Engineer: The target is a bacterial dTDP-4-dehydrorhamnose 3,5-epimerase: MDKLDNNEQIEGVIIQPLRQIENERGTVLHMLRKDSPLFMGFGEIYFSEVKFDVVKAWKRHKKMTQHFAVPYGKILLVIYDSREGSKTFGEINEYLLGRPDNYNLFRIPPQVYYGFKGLNDTVSLIANCADIPHSPDETEKIDINNNIIPYQWNCKV

The starting design is a 91-residue minibinder: QKLSASEINEALRLARRELRSQGLSSRGINALFRLMFGRGISKEDFARAMRRLEAVKSSPDATVEDVERAFQDLLDSYGLSDLLKIAREQQ

The two are predicted to dock like this:
Amino acid sequence: MDKLDNNEQIEGVIIQPLRQIENERGTVLHMLRKDSPLFMGFGEIYFSEVKFDVVKAWKRHKKMTQHFAVPYGKILLVIYDSREGSKTFGEINEYLLGRPDNYNLFRIPPQVYYGFKGLNDTVSLIANCADIPHSPDETEKIDINNNIIPYQWNCKV
Amino acid sequence: QKLSASEINEALRLARRELRSQGLSSRGINALFRLMFGRGISKEDFARAMRRLEAVKSSPDATVEDVERAFQDLLDSYGLSDLLKIAREQQ
Repeated sequence: MDKLDNNEQIEGVIIQPLRQIENERGTVLHMLRKDSPLFMGFGEIYFSEVKFDVVKAWKRHKKMTQHFAVPYGKILLVIYDSREGSKTFGEINEYLLGRPDNYNLFRIPPQVYYGFKGLNDTVSLIANCADIPHSPDETEKIDINNNIIPYQWNCKV
Repeated sequence: QKLSASEINEALRLARRELRSQGLSSRGINALFRLMFGRGISKEDFARAMRRLEAVKSSPDATVEDVERAFQDLLDSYGLSDLLKIAREQQ
């Protein structure tokens, strides 16, 4: 189970198991197809690295839908539903992402806060397929030590 | 003794569940947390206080009213006596 908490799943977060097609030459890792019901359109694809024990949080996007997969390493993904009109407003979900056991596609809706922590000894690689390109006005950030999100990251000094 | 992030987050999760069972909406619960933490209560201090509340909940014959009173006593101990009232008004 990818979800590490017992809270209600945040409305509009979609989780889809991804295929890992293994043979003697290596593994083909699926992510997102144009004909997937989860596809929202193409804006950009980029990769984020995160080092062991490093937290990158909190970000929120105004209109962007994101698709995360972790083809190398492992992360703890945390999502806080900041949408006042949502049935799950205020919920916090914690997910483990990475292969082989937790190789899933995560579709993250706009207007939620999210962050992640690297769990692999070296780096973890997050592939992000977004439906619109990034722009400075699209992304909102708040500090990991804030008084809005009732969540405590396990951060080293 | 320091609490782990896991212990702190468990306390926050249980607090949300308890407040929901007392009839607070998600909006009211979020307002309460924002007021508590904005007034300087650390998440760790809150987690320690929630552990004391757990002892009340574990008492034989504990009622819903006993738990609500213990939570109000918690807020009172931090000088936050009206926070539940404020949170309910913001629902």

Where does it sit?

Analyst: Mostly on target loops, around Phe89 and from Asn146 to Asn154. Binder helices 1 and 2 cover both regions, and helix 3 reaches the second. All structures and binding effects here are computed, not measured.

Engineer: Does the variant with N9L, R13H, R20Y and S26A show enhanced affinity over the start?

Analyst: No, predicted affinity is greatly diminished, and no reliable pose emerges. Originally, binder Asn9 and Ser26 hydrogen-bond to the backbone of target Gln152 and Phe89, Arg13 touches target Asn7, and Arg20 pairs with target Glu91. Losing so much polar chemistry may be the cause, but no substitution can be singled out.

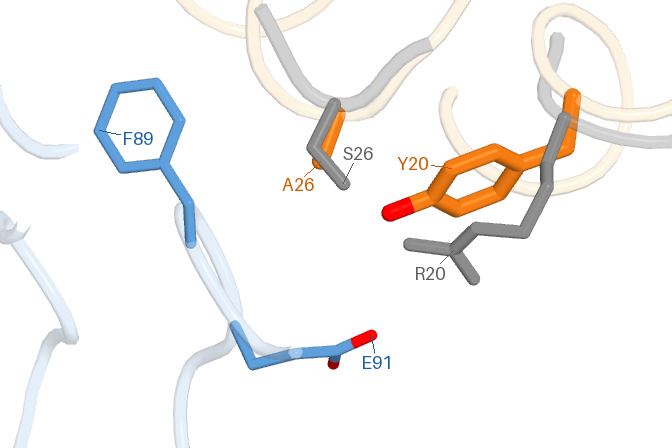
R20Y and S26A, overlaid on the earlier pose near target Phe89 and Glu91, with old side chains gray, new ones orange and target residues blue. Throughout, dashed lines are the polar contacts of just the one model drawn; the description keeps to bonds found in a majority of the models.

Engineer: Is the variant with R16L and R34F a weaker or stronger partner?

Analyst: Much weaker, the model suggests, with no dependable pose. Binder Arg16 in helix 1 hydrogen-bonds to target Gly90's backbone, which a leucine side chain cannot do, while Arg34 in helix 2 grazes target Asn147. Either substitution could be responsible.

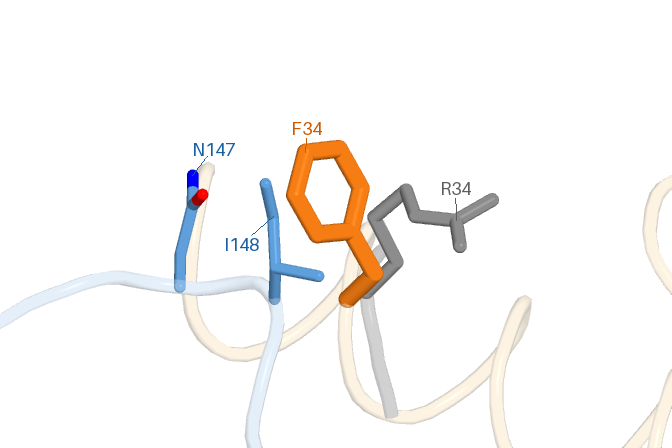
R34F, overlaid on the earlier pose near target Asn147 and Ile148.

Engineer: Would swapping in R17Y and G38Q improve our hit?

Analyst: No, it's predicted to be a lateral change. Binder Arg17 and Gly38 only brush target Asn6 and Asn147, and neither replacement makes a lasting contact. The start remains the working design.

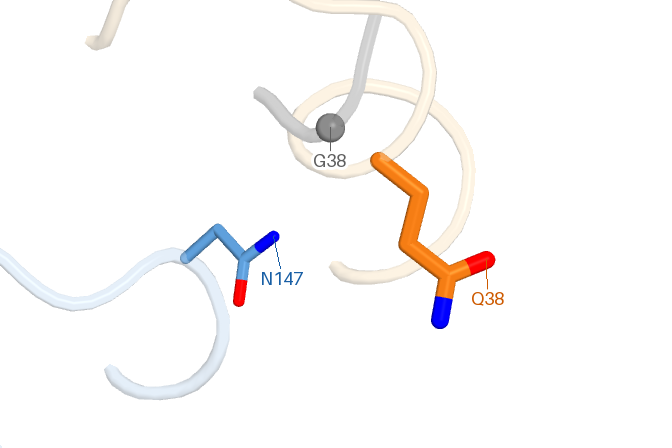
G38Q beside target Asn147.

Engineer: Does S26N enhance affinity?

Analyst: Yes, predicted affinity is enhanced. Binder Asn26 in helix 2 keeps serine's packing and backbone hydrogen bond with target Phe89, and also bonds to target Lys87's backbone. The longer amide seems to span this loop better. Meanwhile, binder Arg16 moves its backbone bond from target Gly90 to Phe89 and gains a salt bridge with Glu91. This becomes the working design.

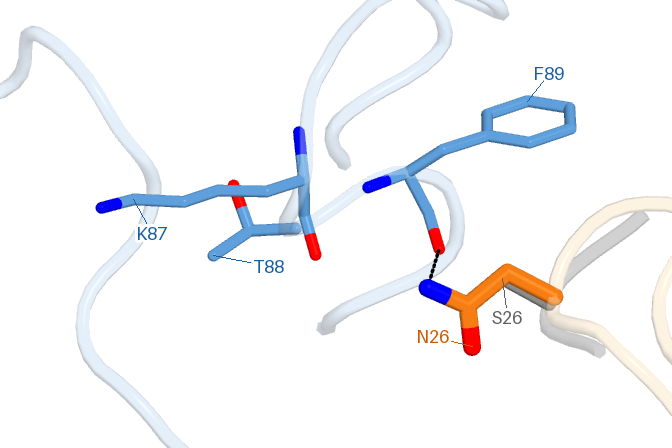
S26N beside target Lys87, Thr88 and Phe89.

Engineer: Is the R34Y variant weaker or stronger?

Analyst: Far weaker, by prediction. The tyrosine packs against target Asn147 and Ile148, which arginine only skims. However, binder Arg16 loses its new bonds, and Asn9 stops packing on target Gln152. A rigid ring here may gain local contact at the expense of the wider fit.

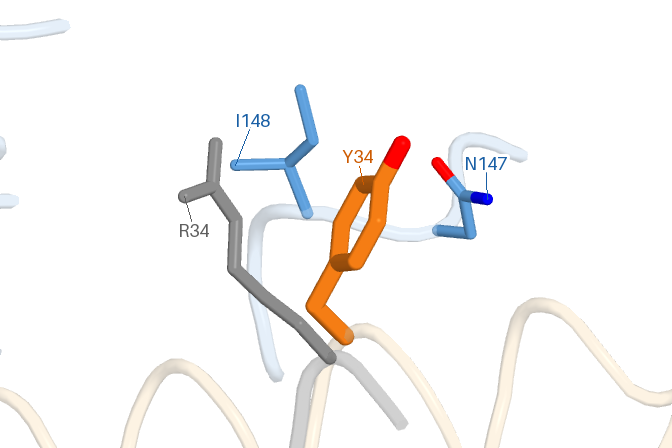
R34Y beside target Asn147 and Ile148.

Engineer: Would I8Y with L12N improve our hit?

Analyst: No, the model predicts a major setback. In helix 1, binder Tyr8 adds target Tyr151 to isoleucine's contact with Gln152, but Asn12 hardly reaches target Pro150, where leucine packs. Binder Lys43 also loses its bond to Tyr151's backbone. A small polar residue plausibly covers proline poorly, though tyrosine may share the blame.

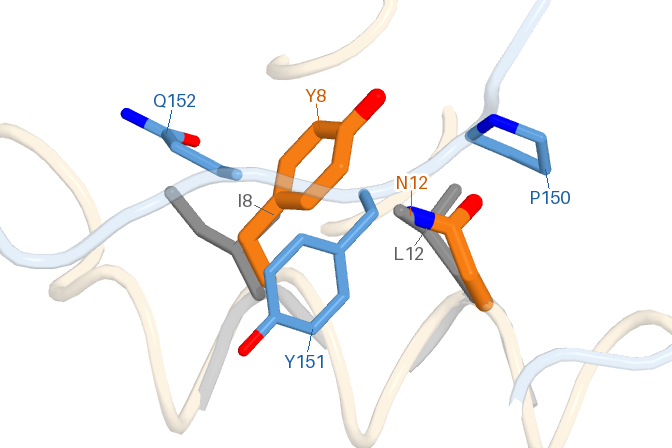
I8Y and L12N beside target Pro150, Tyr151 and Gln152.

Engineer: Do N26D and R27E together enhance affinity?

Analyst: No, computed affinity drops sharply, and the pose is uncertain. In the working design, binder Asn26 bonds to the target's Lys87 and Phe89 backbone, and Arg27 pairs with target Glu84. Aspartate lacks the amide donor, and glutamate would face a like charge. Both could hurt.

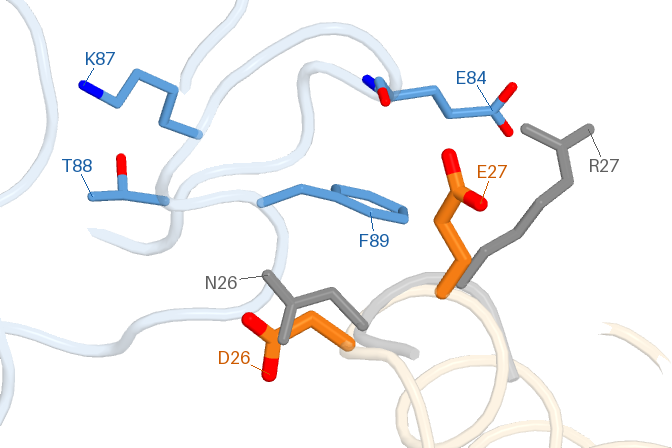
N26D and R27E near target Glu84, Lys87 and Phe89.

Engineer: Does N9R make a weaker or stronger partner?

Analyst: A much weaker one in the model, without a convincing pose. Binder Asn9 nestles against target Tyr151 and Gln152, bonding to the latter's backbone. Arginine can donate hydrogen bonds too, but is probably too long to reproduce that fit.

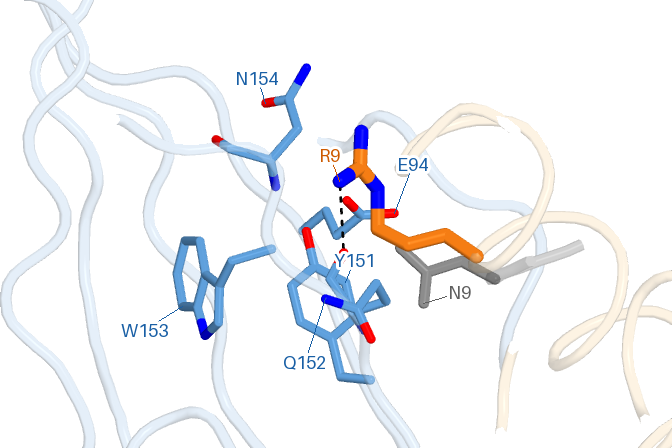
N9R near target Tyr151, Gln152 and Trp153.

Engineer: Would swapping in F33W and K43R improve our hit?

Analyst: Yes, an improvement is predicted. Binder Trp33 in helix 2 rests on target Pro150, as phenylalanine does. Arg43 in helix 3 keeps lysine's bonds to the backbone of target Asn146, Ile149 and Tyr151, and adds packing on Gln152. A broader ring and a multi-donor guanidinium could each help, despite binder Arg27 losing its salt bridge. Both enter the working design.

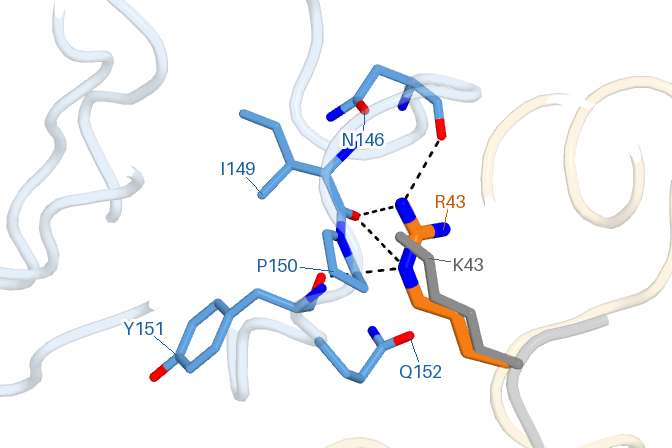
K43R beside target Asn146, Ile149, Tyr151 and Gln152.

Engineer: Does combining A5L, I8L, N30Q and R34A enhance affinity?

Analyst: No, predicted affinity is severely diminished, with no trustworthy pose. In the working design, binder Ala5 and Ile8 lie against target Gln152, Asn30 hydrogen-bonds to target Tyr80, and Arg34 packs on target Ile148. With all of these disturbed together, the cause is unresolved.

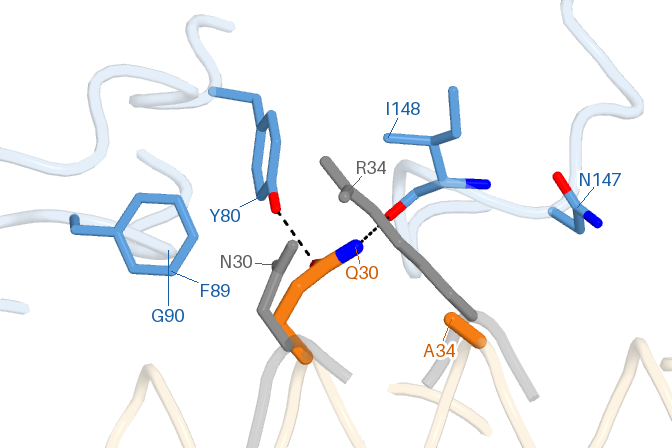
N30Q and R34A near target Tyr80, Phe89 and Ile148.

Engineer: Is the I8M variant weaker or stronger?

Analyst: Much weaker, according to the prediction. Methionine still packs on target Gln152. Binder Arg43 loses its bond to target Tyr151's backbone, while Arg27 regains target Glu84. These contacts don't readily explain so large a drop; isoleucine's particular branched shape may matter.

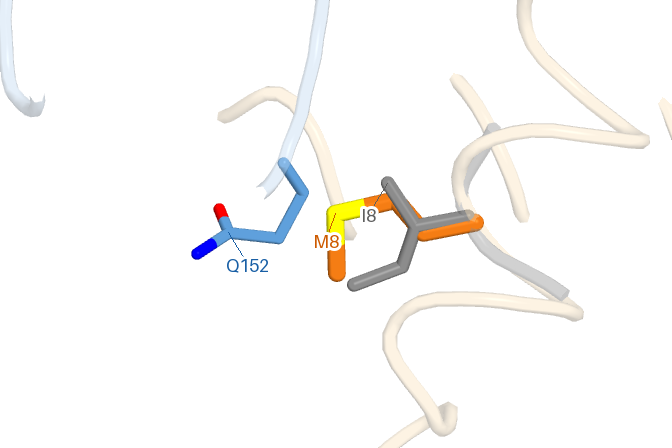
I8M beside target Gln152.

Engineer: Would L12F, N30H, R34K and G38N together improve our hit?

Analyst: Yes, it's a predicted improvement. Binder Phe12 retains the packing on target Pro150, and His30 keeps both the bond to target Tyr80 and the contact with Phe89. Lys34 gives up target Ile148 and just grazes Asn147, to which binder Asn38 now hydrogen-bonds. Binder Phe37 extends onto target Ile148 and Ile149, and Arg27 onto Phe89. The fit looks fuller, but the credit belongs to the set, which joins the working design.

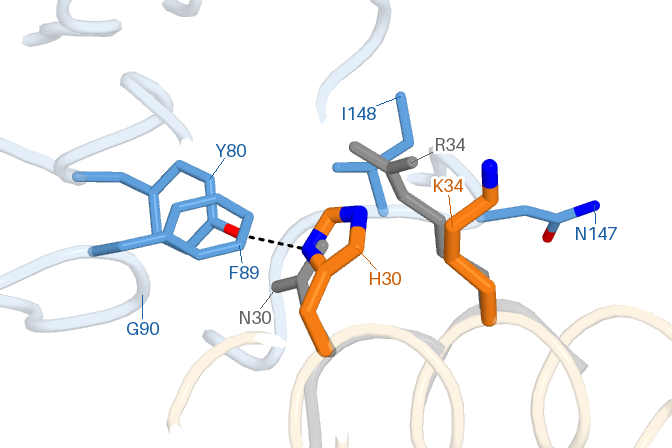
N30H and R34K near target Tyr80, Phe89, Asn147 and Ile148.

Engineer: Does A5L with F12R enhance affinity?

Analyst: No, modelled affinity is greatly diminished, and the binder shifts. Binder Leu5 leaves alanine's place on target Gln152 and Asn154 for Leu4, Leu76, Glu94 and Lys156. Arg12 abandons target Pro150, and binder Ile8 and Asn9 lose their hold on Gln152. Extra bulk at position 5 or lost hydrophobic packing at 12 could dislodge helix 1.

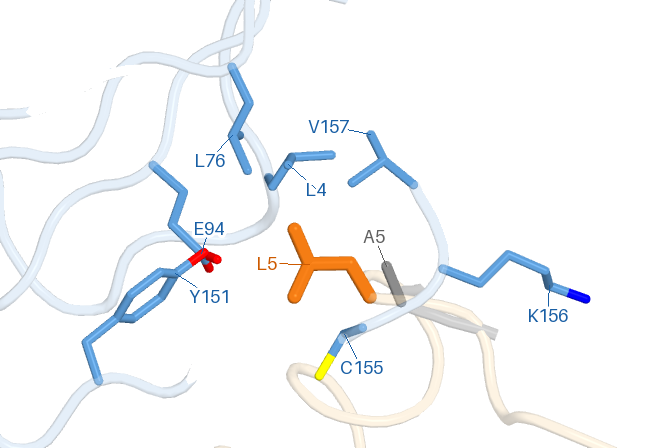
A5L near target Leu4, Leu76, Glu94 and Lys156, with the old binder overlaid on the new pose.

Engineer: Is the E44Q variant weaker or stronger?

Analyst: Apparently neither, in the model. At binder position 44 in helix 3, neither residue touches the target consistently, so the charge seems unimportant. The working design stays unchanged.

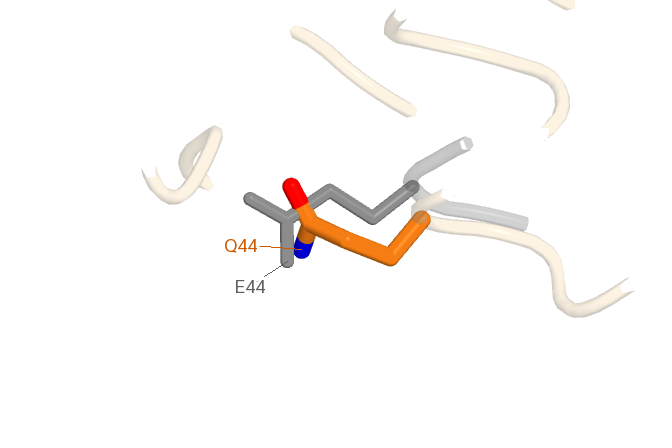
E44Q, with no target residue close enough to draw.

Engineer: Would swapping in F37H improve our hit?

Analyst: No, a setback is expected. Binder Phe37 in helix 2 covers target Asn147 through Pro150, whereas histidine reaches only Asn147 and Ile148. Binder Asn38 loses its hydrogen bond, though Arg43 gains one to target Gln152. The smaller, more polar ring probably suits this hydrophobic patch less well.

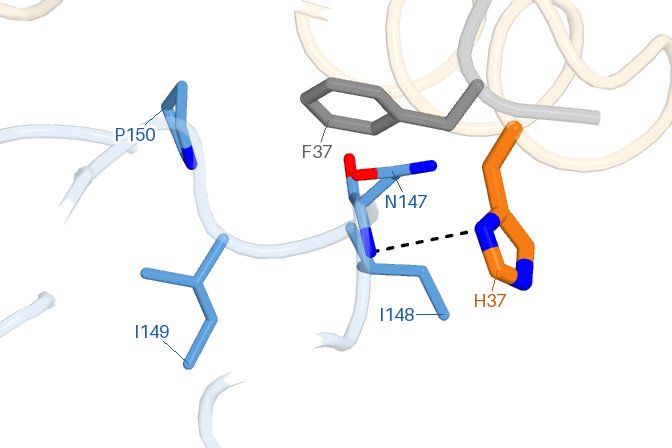
F37H beside target Asn147, Ile148, Ile149 and Pro150.

Engineer: Which design comes out best?

Analyst: The one carrying L12F, S26N, N30H, F33W, R34K, G38N and K43R. It is predicted to bind far better than the start, with a confidently modelled interface.

Its sequence is: QKLSASEINEAFRLARRELRSQGLSNRGIHALWKLMFNRGISREDFARAMRRLEAVKSSPDATVEDVERAFQDLLDSYGLSDLLKIAREQQ

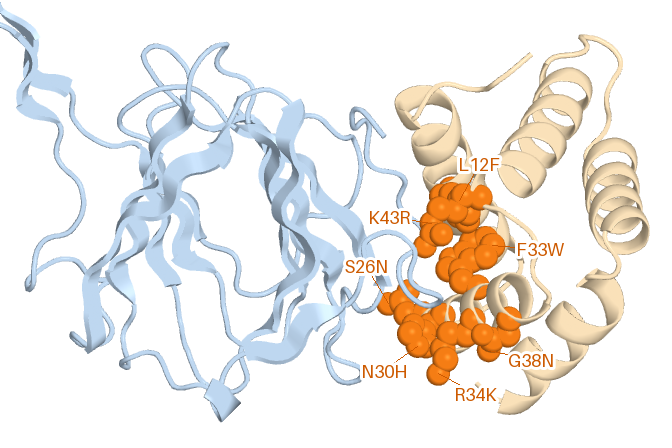
The final complex, with the target pale blue, the binder pale orange and side chains that differ from the start as orange spheres.

Engineer: What does this target want from a binder?

Analyst: The predictions favor hydrophobic cover for target Pro150, supplied by binder Phe12, Trp33 and Phe37, and hydrogen-bond donors for the loop backbones, supplied by Asn9, Arg16, Asn26 and Arg43. Binder His30 and Asn38 add bonds to target Tyr80 and Asn147, while Arg13, Arg16 and Arg27 complement target Glu94, Glu91 and Glu84.

They also favor keeping small Ala5, branched Ile8 and a flexible, positive residue at 34. The clearest substitutions to avoid, each tested alone, are I8M, N9R, R34Y and F37H. Polar residues at 12 and acids at 26 and 27 also look unfavorable, though that evidence comes only from combinations.